The target was an HTH ArsR-type domain-containing protein, from a family of helix-turn-helix transcriptional regulators. Its site was a mostly helical surface, with a hydrophobic, methionine-rich middle and charged edges.

Target sequence: MSTVNASTATILNLEHVDLIDKDEHIEQASRAMKAMSHPLRLKILCVLGDREVSVQDIVDSVGTSQSNISQHLAILRDKGVLRTRKDANRVFYRVGDTRTLRLISMMRDVFCGFSK

Starting binder, a 65-residue minibinder with two helices: SLYEEYMQEFAKAVDKAASMLEAAMKKAREEDTEEAMKALEELLDKLIEALENMLRRIKRALEAQ

Computed backbone of the complex, before any changes:
């Protein structure tokens, strides 16, 4: 039985947030893994690593159309794998999920020689 | 290329892990107990570890070239 309710603001908010964070954490990981199950999206994540990168830099590194890259970036953002930041008229992407970051770092160590 | 082949195989492994996690999430939600959620978290950790181990094996295979 769930013990979550809204009647005790401070403690239930902490417990509710804690329980929601655990559920959200696992669902986030599931969505992230599904988003990562496409080779082009894996290449994008490899380019990003633990950095913040503009769309143009991703296009230059991966070598397909900007339209195609933007479509996959939108999928990664919508699945919660990437976060965005605007600076003037540019959008920068970074990996926002800590569990995914470790796996992506290992992927870079193994695969990113292909981009030389 | 060999790197692309290994990346595609890794993508397949990620897809399988995601499917296993999704199935386990459905069962855990039906049970809705703390024990079921703990088991689900443990599964997630094991799936990530398995993917990390696959990457280590790939790295060793590439270094043996």
């Amino acid at each position: 039985m769930s013990t979550v309710n809204a009647s005790t603001a401070t403690i239930l908010n902490l417990e509710h947030v804690d329980l929601i964070d655990k559920d959200e954490h696992i669902e986030q990981a599931s969505r992230a893994m599904k988003a990562m199950s496409h080779p082009l999206r894996l290449k994008i994540l490899c380019v990003l690593g633990d950095r913040e990168v503009s769309v143009q830099d991703i296009v230059d590194s991966v070598g397909t159309s900007q339209s195609n890259i933007s479509q996959h970036l939108a999928i990664l953002r919508d699945k919660g794998v990437l976060r965005t930041r605007k600076d003037a008229n540019r959008v920068f992407y970074r990996v926002g999920d800590t569990r995914t970051l470790r796996l992506i770092s290992m992927m870079r160590d193994v695969f990113c020689g292909f981009s030389k | 290329s060999l790197y692309e082949e290994y990346m595609q195989e890794f993508a397949k492994a990620v897809d399988k892990a995601a499917s296993m996690l999704e199935a386990a999430m459905k069962k855990a939600r039906e049970e809705d107990t703390e024990e079921a959620m703990k088991a689900l978290e443990e599964l997630l950790d094991k799936l990530i570890e398995a993917l990390e181990n696959m990457l280590r094996r790939i790295k060793r295979a590439l270094e043996a070239q």

All structures and outcomes described here were computed, and none was measured experimentally.

The binder's first helix ran along the target from I26 to K43 and also met target M107 and F111. Its second helix reached from target D23 and I26 across to L103, M106, V110 and F111. Each candidate was made by editing the running best, initially this starting binder.

## Candidate 1: E52->W

Binder E52, in the second helix, formed a salt bridge with target R102 and lay against M106. Replacing it with tryptophan was computed to be about neutral, and the edit was not kept. The ring retained the M106 contact without the salt bridge, so either that charge pair contributed little or the larger surface made up for it.

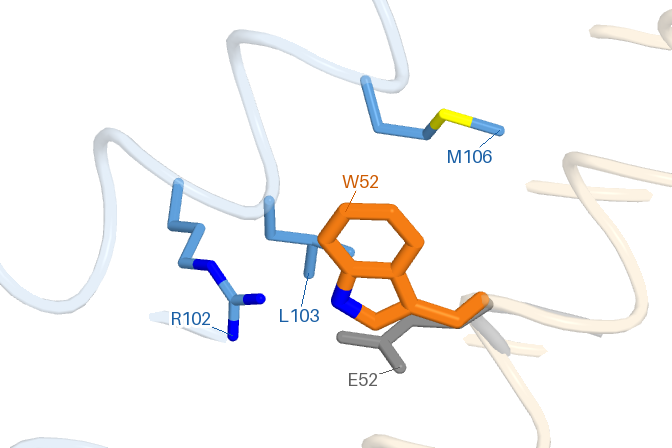
E52->W beside target R102, L103 and M106, with the old binder laid onto the new pose, the old side chain gray, the new one orange and target residues blue. Only one of the repeated predictions is pictured each time, with dashes for its possible hydrogen bonds; only those that persist from model to model count as bonds in the text.

## Candidate 2: E22->P, R29->E, M37->L, E52->P

Binder E22, R29 and E52 made salt bridges with target K34, E27 and R102, respectively, while binder M37 touched target D23. The set was computed to be strongly unfavorable and was dropped. The binder could no longer be placed reliably. A proline in each helix was the likeliest cause, since proline cannot donate the backbone hydrogen bond a helix needs, though reversing the charge opposite target E27 may also have hurt.

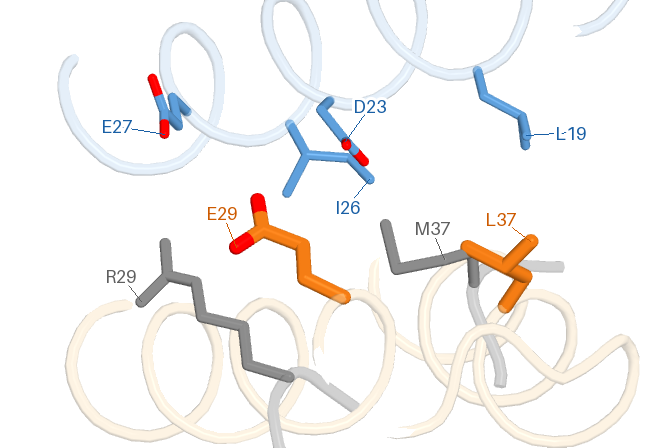
R29->E and M37->L with target L19, D23, I26 and E27.

## Candidate 3: M7->Q, R29->K, L55->V, R56->V

In the first helix, M7 touched target L42, K43 and F111, and R29 paired with target E27. In the second, L55 covered target M106, M107 and F111, and R56 leaned on target M106. These edits were computed to be unfavorable, leaving the running best unchanged. No dependable pose emerged. Making position 7 polar while shortening position 55 plausibly stripped hydrophobic cover from target F111.

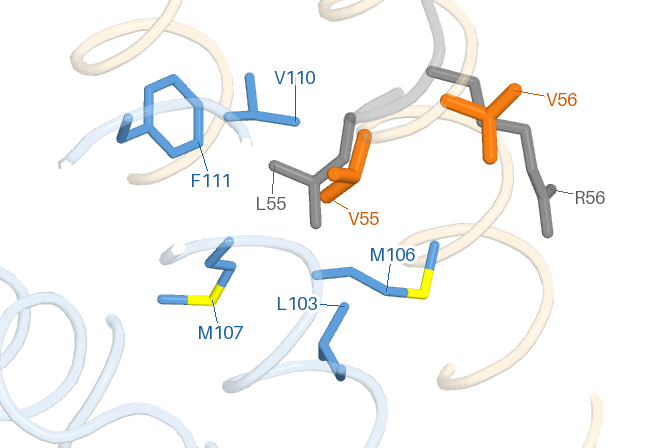
L55->V and R56->V with target L103, M106, M107, V110 and F111.

## Candidate 4: Y3->F, A18->G, R29->D, D32->G

Along the first helix, Y3 touched target F111, A18 met target M33 and K34, and R29 paired with target E27; D32, in the binder's loop, had no lasting partner. The computed effect was roughly neutral, so the start remained the running best. Binder F3 and G18 only grazed the target, and D29 and G32 made no consistent contact. The diminished contacts may have been minor, or opposing effects may have cancelled.

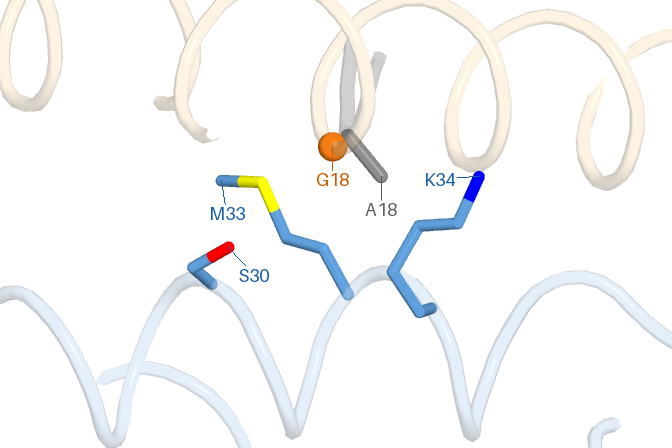
A18->G with target S30, M33 and K34.

## Candidate 5: A11->V, E52->D, L55->F, L62->A

Binder A11 sat against target P39. In the second helix, E52 engaged target R102 and M106, L55 covered target M106, M107 and F111, and L62 brushed target V110. Computed to be unfavorable, the combination was discarded. The pose was too uncertain to assign contacts. Phenylalanine may have crowded position 55, but no single edit could be blamed.

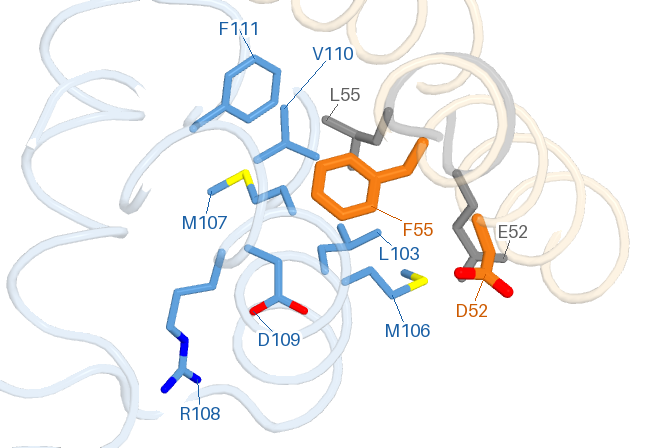
L55->F and E52->D with target L103 and M106 through F111.

## Candidate 6: M7->E, A11->E

These positions lay a turn apart in the first helix, M7 against target L42, K43 and F111, and A11 against target P39. The pair was computed to be unfavorable and was not retained. The binder found no well-defined placement, probably because burying carboxylates against a largely nonpolar patch costs them their hydration.

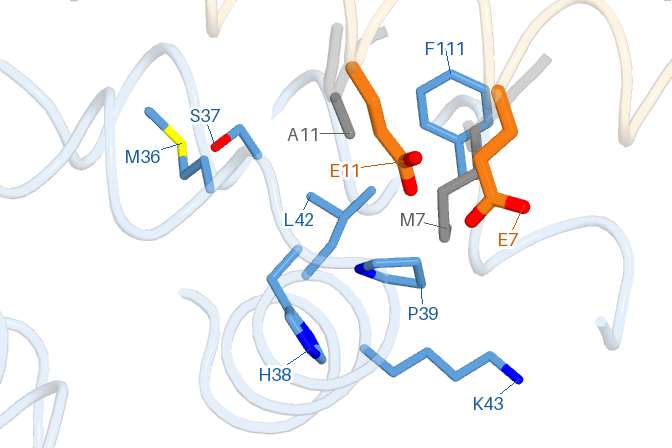
M7->E and A11->E with target residues including P39, L42, K43 and F111.

## Candidate 7: V14->L

Binder V14, midway along the first helix, faced target M33, M36 and S37. Leucine was computed to be strongly favorable, and this design became the running best. It touched the same residues, but its longer reach probably filled the space better, and leucine also suits a helix better than valine. Elsewhere, binder M7, A11 and L51 gained contacts with target P39, S37 and M33, respectively, while the losses included binder E22's salt bridge to target K34.

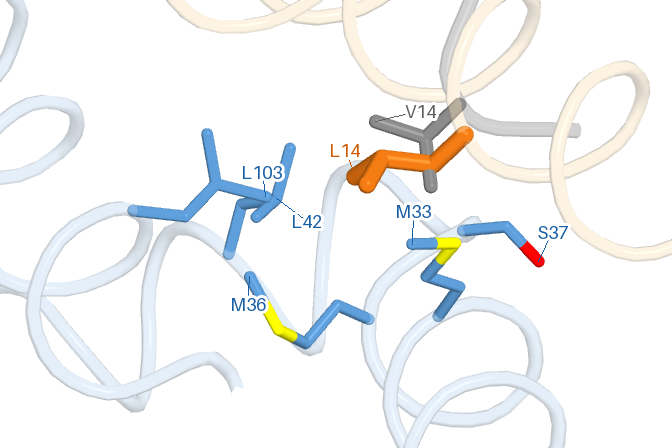
V14->L with target M33, M36, S37, L42 and L103.

## Candidate 8: S19->P

In the running best, binder S19 hydrogen-bonded to target K34. Proline there was computed to be strongly unfavorable, so serine stayed. P19 had no lasting target contact, and salt bridges from binder E4 and D15 to target K43 and K34 disappeared. Despite some new contacts elsewhere, the proline probably distorted the first helix close to the center of the interface.

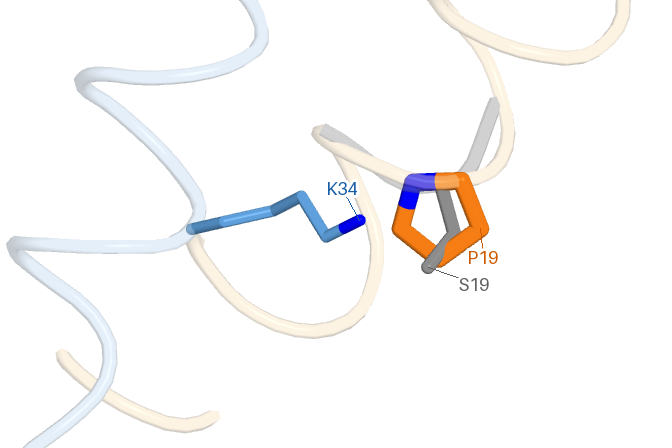
S19->P with target K34.

## Candidate 9: A18->I

Binder A18 nestled against target M33 and K34, with a backbone hydrogen bond to target S30. The edit was computed to be strongly unfavorable and was set aside. No reliable pose remained. With the first helix passing so close to the target, there was probably no room for a bulky, branched side chain.

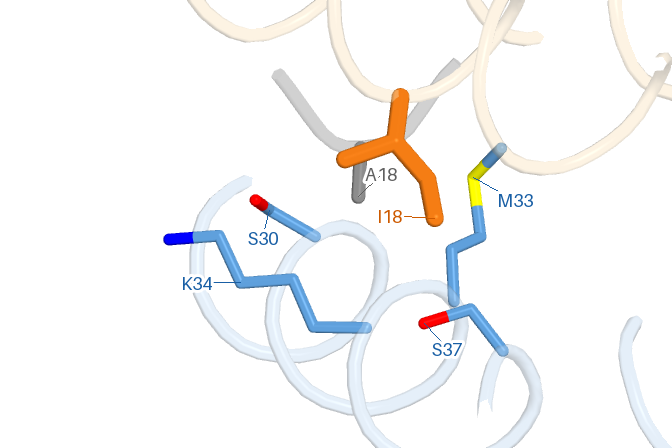
A18->I with target S30, M33, K34 and S37.

## Candidate 10: L14->R

Binder L14 occupied the space by target M33, M36 and S37. Arginine was computed to be strongly unfavorable, and leucine was retained. The binder's placement became uncertain, as might be expected if a long, charged side chain were forced among methionines with no acidic partner.

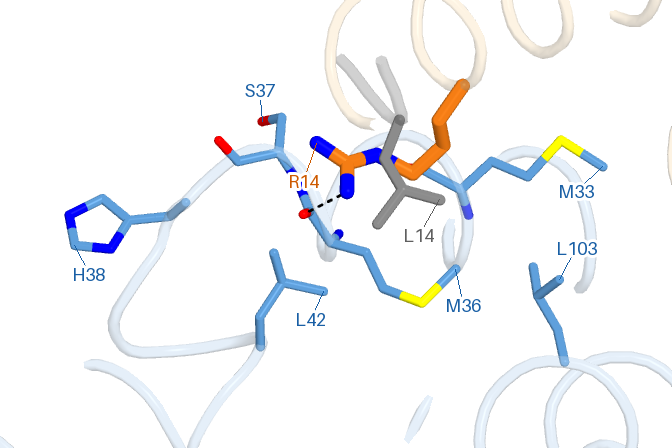
L14->R with target M33, M36, S37, H38, L42 and L103.

## Candidate 11: I48->W

Binder I48, midway along the second helix, only skimmed target M33 and R99. Tryptophan was computed to be favorable and joined the running best. Its ring rested against both residues, apparently filling space that isoleucine had left open. Binder L14 also reached target L42, and binder L55 replaced L51 against target L103.

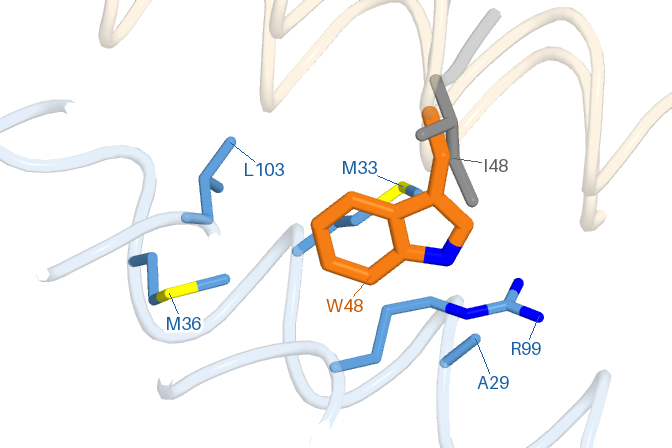
I48->W with target A29, M33, M36, R99 and L103.

## Candidate 12: A18->G, L44->E

Binder A18 still met target S30, M33 and K34, while L44, in the second helix, lay on target I26 and A29. Together the edits were computed to be favorable, and both were carried forward. G18 kept only the backbone hydrogen bond to target S30. E44 preserved leucine's contacts and added a hydrogen bond to target H25, which binder E41 gave up, while binder E22 regained its salt bridge to target K34. Glutamate may have suited this partly polar edge, but neither edit was tested alone.

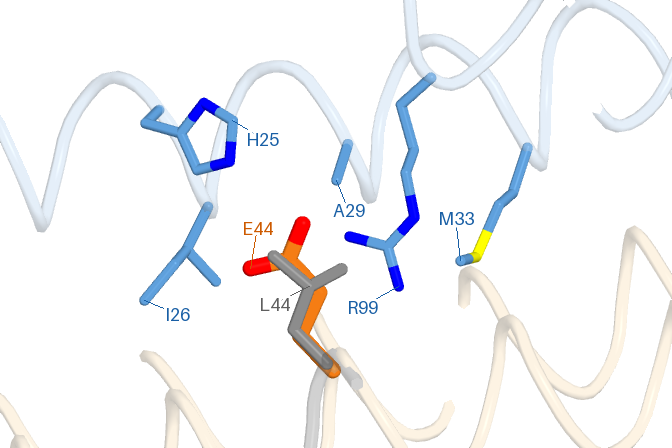
L44->E with target H25, I26, A29, M33 and R99.

## Candidate 13: Y3->K, A11->I, L40->A, D45->E

In the first helix, Y3 touched target F111, and A11 met target S37, H38 and P39. In the second, L40 touched target I26, and D45 had no regular partner. This set was computed to be favorable and became the running best. K3 stayed on target F111, I11 contacted target S37, P39 and L42, and A40 scarcely reached target I26. The longer E45 formed a salt bridge with target R99. That bridge and fuller packing at position 11 were plausible contributors, though their effects could not be separated.

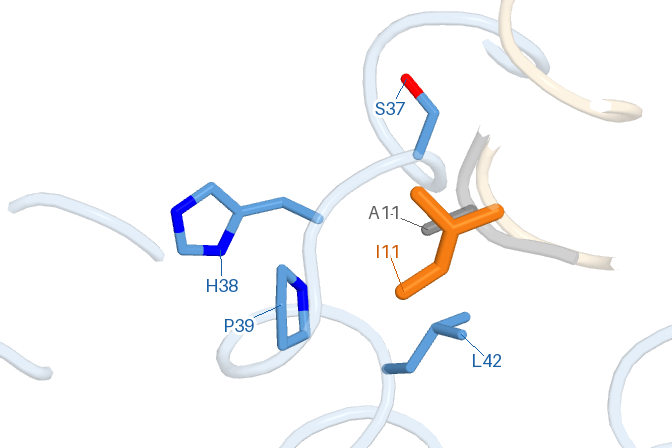
A11->I with target S37, H38, P39 and L42.

## Candidate 14: A40->V, L55->Y

Binder A40 lightly brushed target I26, while L55 sat among target L103, M106, M107 and F111. The pair was computed to be strongly unfavorable, and neither edit was kept. V40 restored packing against target I26. Y55 touched target M106, D109 and V110 and hydrogen-bonded to D109, but lost L103, M107 and F111. The new polar bond probably could not repay the lost hydrophobic packing.

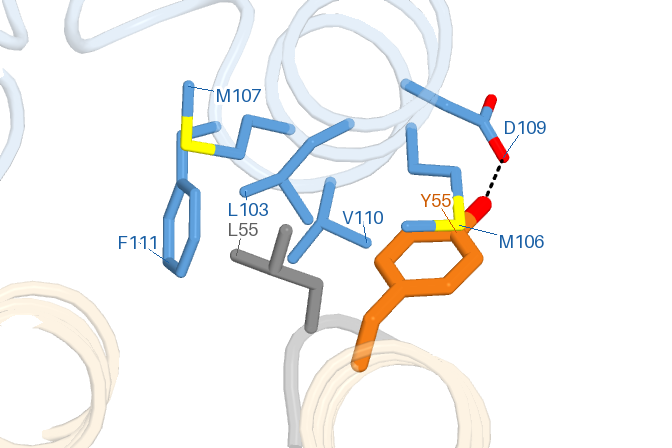
L55->Y with target L103, M106, M107, D109, V110 and F111.

## Candidate 15: L14->Y, R56->Y

Binder L14 contacted target M33, M36 and S37, and R56 lay on target M106, near the like charge of target R102. The two tyrosines were computed to be strongly unfavorable and were dropped. Y14 added target L42 and L103, while Y56 hardly met target M106. The pose shifted, and binder W48 lost target A29 and M36. An oversized ring at position 14 may have levered the second helix away.

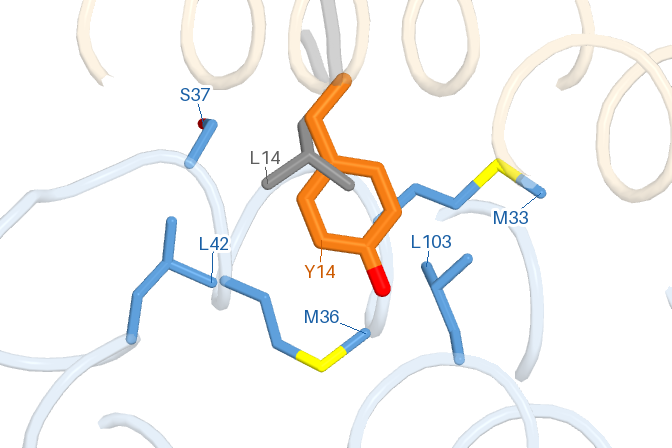
L14->Y with target M33, M36, S37, L42 and L103.

## Candidate 16: L21->S

Binder L21, in the first helix, covered target I26, A29 and S30. Serine was computed to be unfavorable, so the running best stood. It touched only S30, the binder shifted, and binder L51 lost target L103. Leucine's nonpolar bulk probably helped seat this end of the interface.

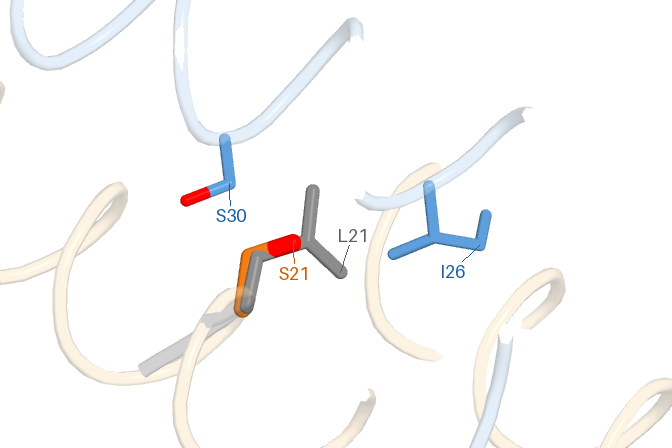
L21->S with target I26 and S30, the old binder laid onto the new pose.

## Candidate 17: W48->Y, E52->Y

Binder W48 by now spanned target A29, M33, M36, R99, T100 and L103, while E52 paired with target R102 and touched M106. The edits were computed to be unfavorable and were not adopted. Y48 kept only target A29, M33 and R99, and Y52 lay on target R102, L103 and M106 without a salt bridge. Since an aromatic at 52 had been neutral in the starting binder, the smaller ring at 48 was the likelier cause.

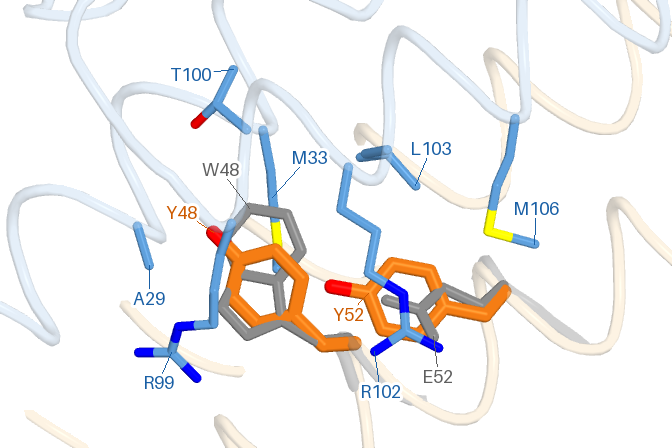
W48->Y and E52->Y with target residues including A29, M33, R99, R102 and M106, the old binder laid onto the new pose.

## What the predictions favored

The overall best was candidate 13, computed to be far more favorable than the start, with a confidently predicted interface. It carried Y3->K, A11->I, V14->L, A18->G, L40->A, L44->E, D45->E and I48->W.

Final sequence: SLKEEYMQEFIKALDKAGSMLEAAMKKAREEDTEEAMKAAEELEEKLWEALENMLRRIKRALEAQ

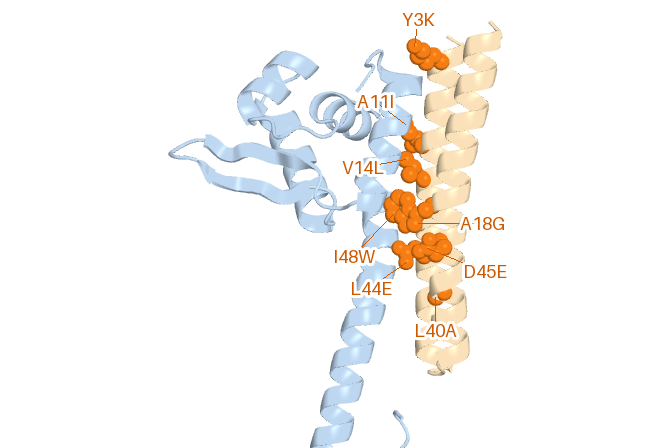
The whole final complex, with the target pale blue, the binder pale orange and side chains that differ from the start as orange spheres.

The predictions favored well-fitted hydrophobic side chains around target M33, M36 and L103. Single edits gave the clearest evidence: leucine at binder position 14, tryptophan at 48 and, toward target I26, leucine at 21. Grouped edits suggested isoleucine at binder position 11 and leucine at 55, with binder Y6, M7, F10 and I58 completing the cover over target F111. Binder position 18 did best when small, as alanine or glycine.

At the edges, the favored design paired binder E22, E45 and E52 with target K34, R99 and R102, and binder R29 and K59 with target E27 and D109, though some salt bridges appeared expendable. The predictions argued against proline within the binder's helices, charge facing the target's nonpolar middle, bulk at binder position 18 and, less certainly, aromatic rings at binder positions 14 and 55.